# Substitutions in a minibinder against a putative pterin-4-alpha-carbinolamine dehydratase

The target is a putative pterin-4-alpha-carbinolamine dehydratase from Rhodospirillum rubrum, possibly a single domain of it. The site consists of a largely hydrophobic helix face and a neighbouring loop and strand. The starting design was a helical minibinder of 81 residues.

Target sequence: MTDRLDDPALDRQLADHPDWTITSARTALTRSFGFKDFSEAFGFMARVALEAQAQDHHPDWSNSYNRVDITLSTHDSGGLSAKDFALAKAIDRIVG

Starting binder sequence: MSLEEKEELVMKAFDEVLEALDNGASKEEIIEAASKFMKLLKEQGIKELFKPFPNFLRFIAEEGGLDEEELEERFEYIMKQ

Every structure described here, and every gain, loss or lack of change, was computed rather than measured. Each variant was made from, and compared with, the best design at that point, called the template.

## 1. Q44→L

Binder Q44, in helix 2, hydrogen-bonded through its backbone to target Q53. The substitution was predicted to be neutral and was not kept. Leucine preserved that bond, and binder K6 gained another to Q53. A contact made by the backbone probably asks little of the side chain.

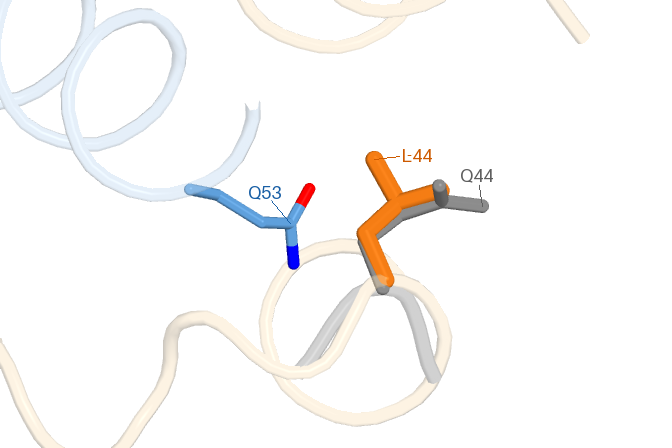
Q44→L beside target Q53, with the old side chain gray, the new one orange and target residues blue. These views use one predicted model apiece and draw its polar contacts as dashes; the description keeps to bonds found in a majority of the models.

## 2. F56→Y

In binder helix 3, F56 lay against target F38 and F42. Predicted affinity fell. Tyrosine retained only F42, and contacts shifted elsewhere, with binder Q44 and G45 losing their backbone bonds to target Q53. The added hydroxyl may have been hard to accommodate against this nonpolar patch.

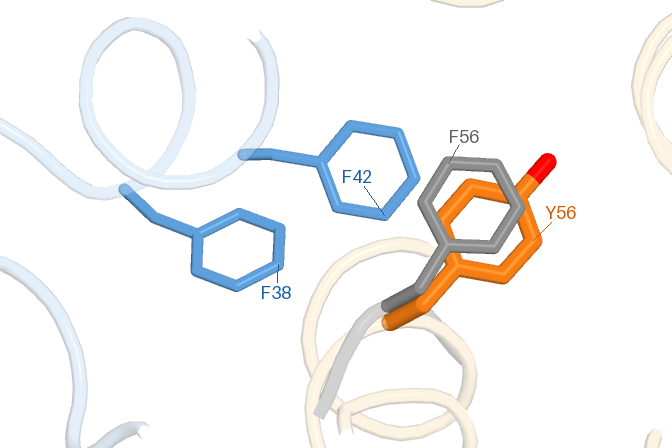
F56→Y with target F38 and F42.

## 3. N55→E

Binder N55, in helix 3, touched target F38 and hydrogen-bonded to both the backbone and side chain of N63. The modelled interface deteriorated. Glutamate still reached F38 but made neither bond, and binder K51 lost its bond to the target W61 backbone. Longer and lacking a side-chain donor, glutamate apparently could not stand in for the amide.

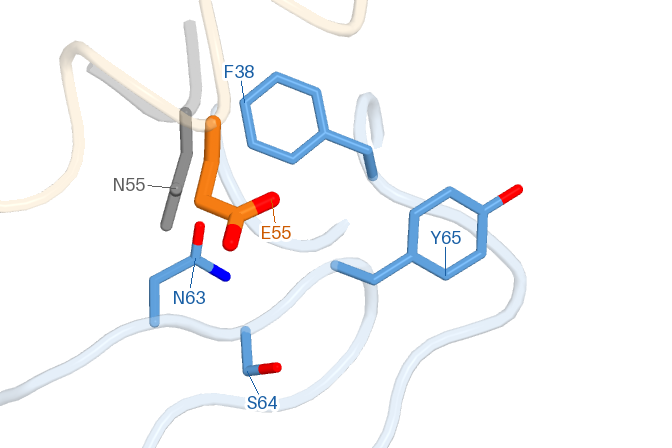
N55→E with target F38, N63, S64 and Y65.

## 4. E48→T

E48, in binder helix 3, contacted target A49, H58 and W61, hydrogen-bonding to H58 and, through its backbone, to W61. The change was predicted to be neutral, so the template stood. Threonine kept both bonds and touched target P59 instead of packing on H58, although binder Q44 and G45 lost their bonds to target Q53. Hydrogen bonding seemed to matter more here than charge.

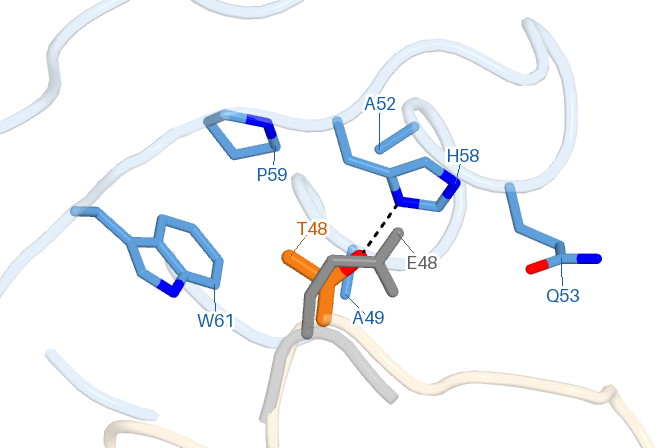
E48→T with target A49, H58, P59 and W61 among the surrounding residues.

## 5. L18→Q

Binder L18, in helix 1, rested on target S39. This substitution was predicted to be deleterious. Glutamine formed a hydrogen bond to S39, while binder F14 lost contact with target G43. The new bond probably did not repay the lost nonpolar packing.

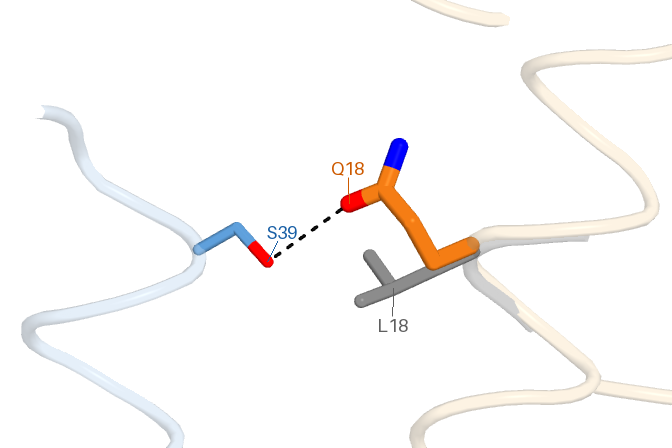
L18→Q next to target S39.

## 6. V10→T

V10, also in binder helix 1, packed against target L50. Predicted affinity was essentially unchanged, and valine stayed. Threonine made the same contact, presumably because it has nearly the same branched shape.

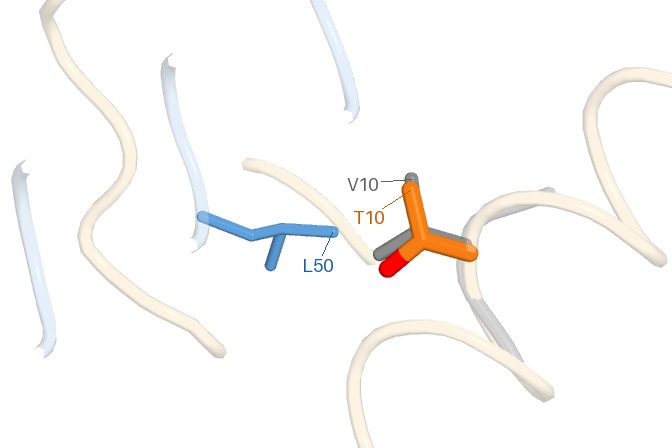
V10→T next to target L50.

## 7. F59→V

The ring of binder F59, in helix 3, met target F38. The modelled interface deteriorated sharply. Valine still touched F38, but binder L49 and K51 lost contacts with target W61, and binder P52 lost target F42. A smaller residue, less suited to a helix, may have unsettled the seating of helix 3.

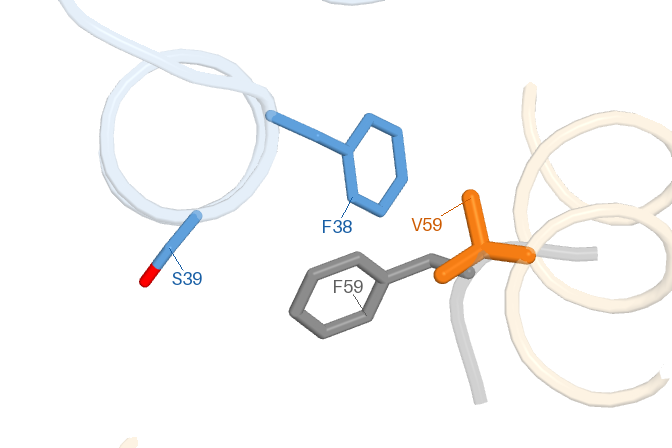
F59→V with target F38 and S39.

## 8. F53→I

Binder F53, in helix 3, had no consistent contact with the target. The substitution was predicted to be beneficial, and this variant became the template. Isoleucine only grazed target F42. Binder K6 gained a hydrogen bond to target Q53, while binder L49 lost target W61 and binder K51 lost its salt bridge to target D60. These mixed changes did not explain the gain, which may have come from packing within the binder.

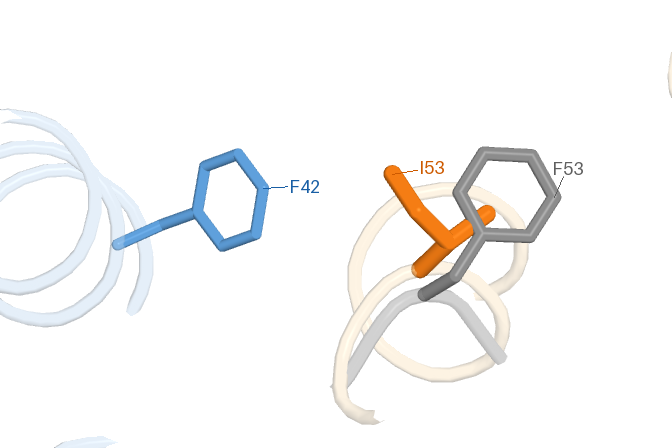
F53→I near target F42.

## 9. L49→M

L49, in binder helix 3, sat among target F42, M45, A46 and A49. Predicted affinity fell steeply. Methionine left all four and touched target H58 instead. Binder K51 regained its salt bridge, but binder K6, F14 and E48 each lost a contact. The compact, branched leucine likely fitted this hydrophobic surface better than a flexible, linear chain.

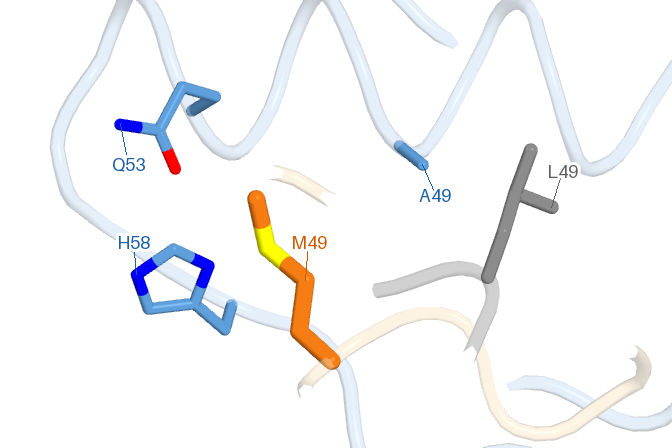
L49→M with target A49, Q53 and H58, the old binder superposed on the new pose.

## 10. N55→V

Binder N55 still touched target F38 and made two hydrogen bonds to N63. This variant was predicted to be strongly deleterious. Valine kept only the F38 contact, and binder K6 and F14 lost target Q53 and G43, respectively. As with glutamate, the loss of both N63 bonds was the likely cost, and valine's poor fit to helices may have added to it.

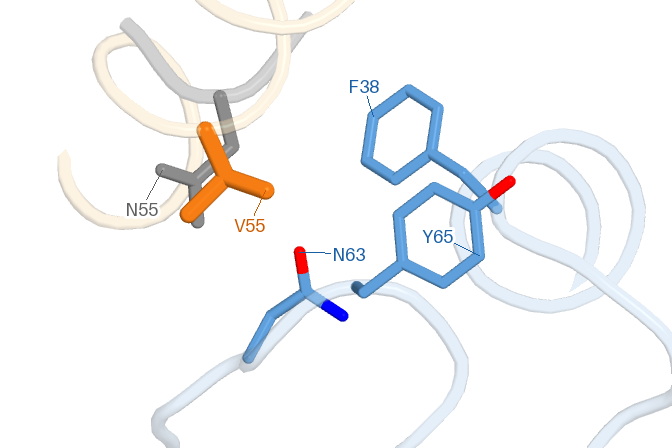
N55→V with target F38, N63 and Y65.

## 11. I31→R

Binder I31, in helix 2, made no lasting contact with the target. The modelled interface improved, and the substitution was carried forward. Arginine made no such contact either, so the contacts offered no explanation. An effect on the binder's own fold or surface charge was possible.

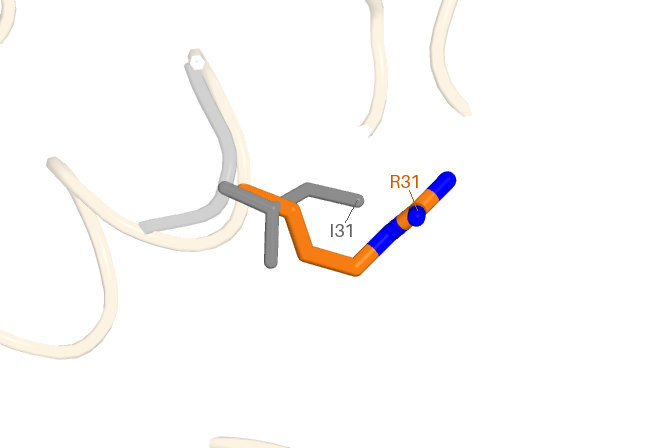
I31→R, with no target residue near enough to be drawn.

## 12. Q44→K

In the current template, binder Q44 only brushed target Q53. Predicted affinity held about level, and glutamine was retained. Lysine was just as marginal a partner. Together with the leucine variant, this suggested that the side chain contributed little.

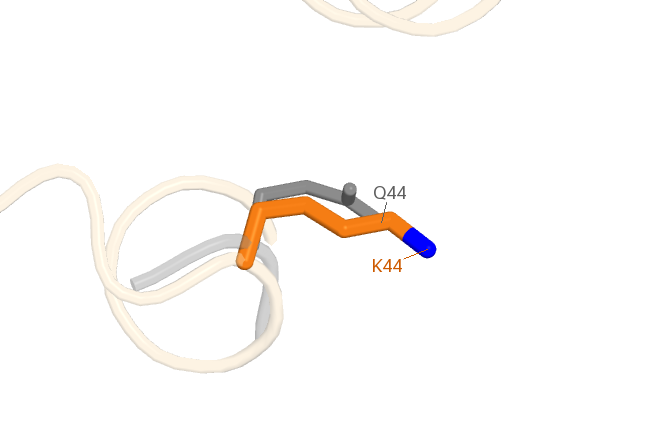
Q44→K, with no target residue within drawing range.

## 13. F56→R

Binder F56 remained against target F38 and F42. The substitution was predicted to be severely deleterious. The variant could not be placed on the target with confidence, so no new contacts could be assigned. A charged group was probably a poor match for a patch that had already disfavored a hydroxyl.

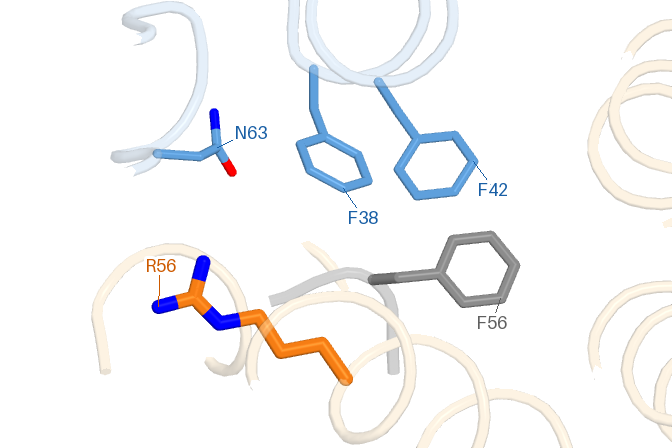
F56→R with target F38, F42 and N63.

## 14. F14→Y

F14, in binder helix 1, lay across target S39, F42 and G43. Predicted affinity rose, making this variant the new template. Tyrosine kept the packing on F42 and G43 and hydrogen-bonded to the S39 backbone. The likely advantage was a hydroxyl that found a partner while the ring stayed in place.

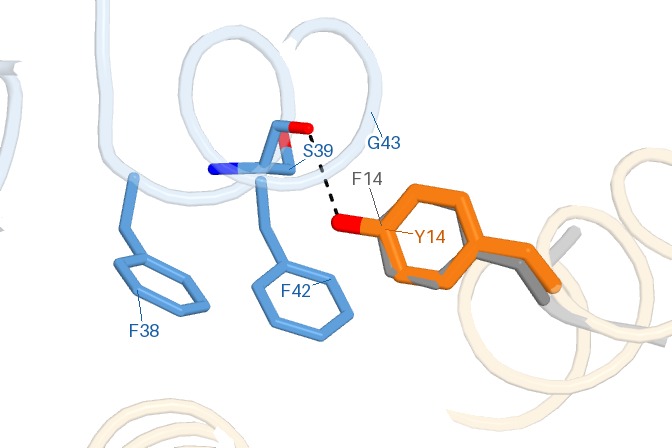
F14→Y with target F38, S39, F42 and G43.

## 15. E7→F

Binder E7, in helix 1, formed a salt bridge with target R47 and touched L50. The modelled interface deteriorated badly. Phenylalanine kept L50 but not the salt bridge, and binder K6, V10 and Y14 lost target Q53, L50 and G43, respectively. Losses spread along helix 1 suggested that the bulky ring had displaced it.

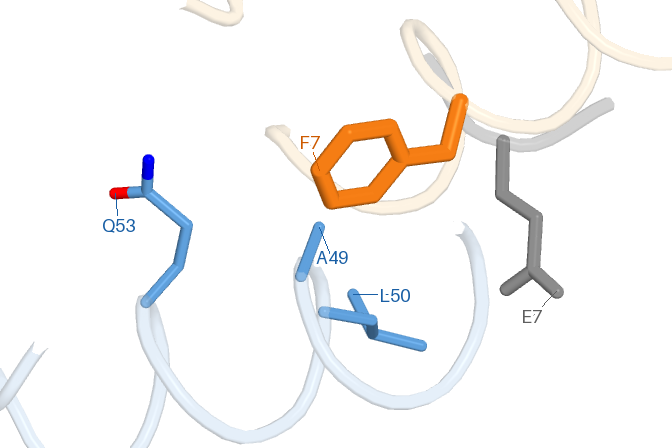
E7→F with target A49, L50 and Q53, the old binder overlaid on the new pose.

## 16. E7→Q

The starting point was again binder E7, paired with target R47 and touching L50. This substitution was predicted to be neutral and was not adopted. Glutamine kept L50 and gave up the salt bridge without other losses. The charge therefore appeared dispensable, pointing to bulk or hydrophobicity as the trouble with phenylalanine.

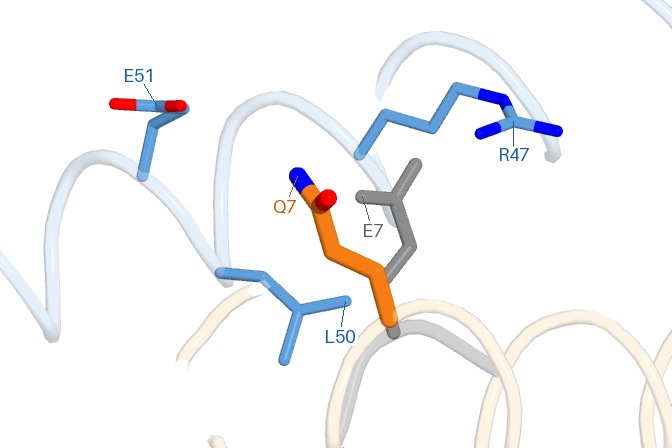
E7→Q with target R47, L50 and E51.

## 17. P52→V

Binder P52, in helix 3, nestled against target F42 and M45. The modelled interface neither improved nor deteriorated appreciably, and proline stayed. Valine touched the same pair, so a small nonpolar side chain seemed sufficient.

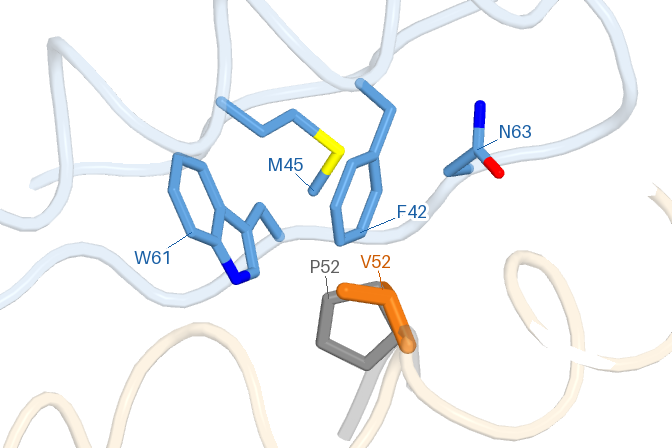
P52→V with target F42, M45, W61 and N63.

## 18. F56→Y

This substitution was revisited in the updated template, where binder F56 still contacted target F38 and F42. Predicted affinity fell heavily. The pose shifted, and tyrosine left F42 to touch target F38, M45 and N63. Binder Y14 lost its bond to target S39 and its contact with G43, while binder K6 lost target Q53. In both templates tyrosine held only one of the two target rings, suggesting that its hydroxyl did not fit there.

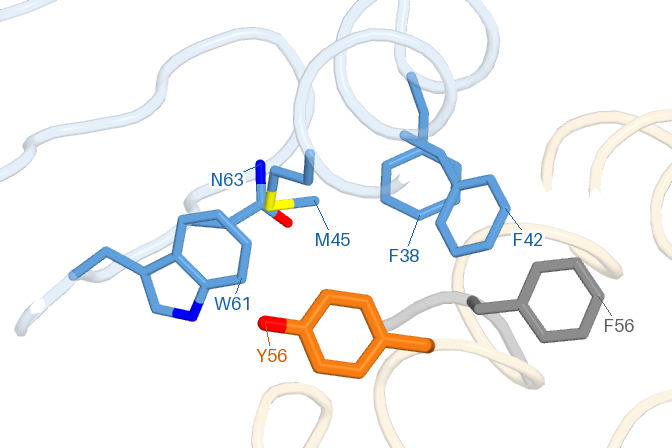
F56→Y with target F38, F42, M45, W61 and N63.

## The best design and what the target favors

The best design was variant 14, carrying F14→Y + I31→R + F53→I. Its predicted affinity was far above that of the starting design, and its interface was modelled with confidence.

Final binder sequence: MSLEEKEELVMKAYDEVLEALDNGASKEEIREAASKFMKLLKEQGIKELFKPIPNFLRFIAEEGGLDEEELEERFEYIMKQ

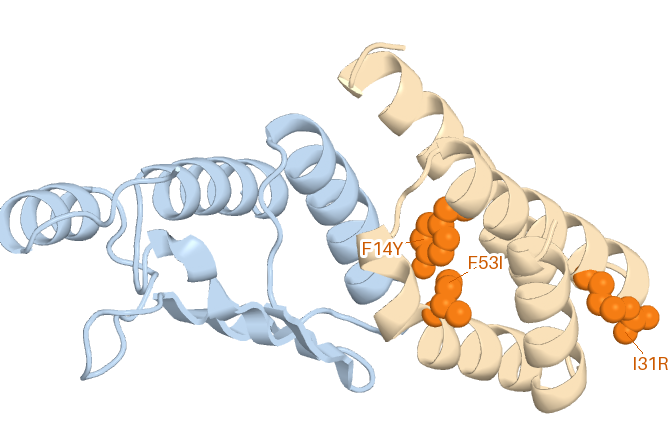
The final complex, with the target pale blue, the binder pale orange and the side chains that differ from the start as orange spheres.

The predictions favored a well-fitted hydrophobic centre supplied by binder helix 3: leucine at 49 against target F42, M45, A46 and A49, phenylalanine at 56 against target F38 and F42, and phenylalanine at 59 beside target F38. Around it, they favored asparagine at binder position 55 to bond with target N63, and tyrosine at 14 and leucine at 18 beside target S39. Arginine at 31 and isoleucine at 53 were also preferred, for reasons the contacts left unclear.

Binder positions 7, 10, 44, 48 and 52 each tolerated at least one alternative, and the salt bridge to target R47 appeared optional. The predictions argued against a hydroxyl or charge at binder 56, a small residue at 59, methionine at 49, glutamine at 18, a bulky ring at 7, and giving up the hydrogen bonds at 55.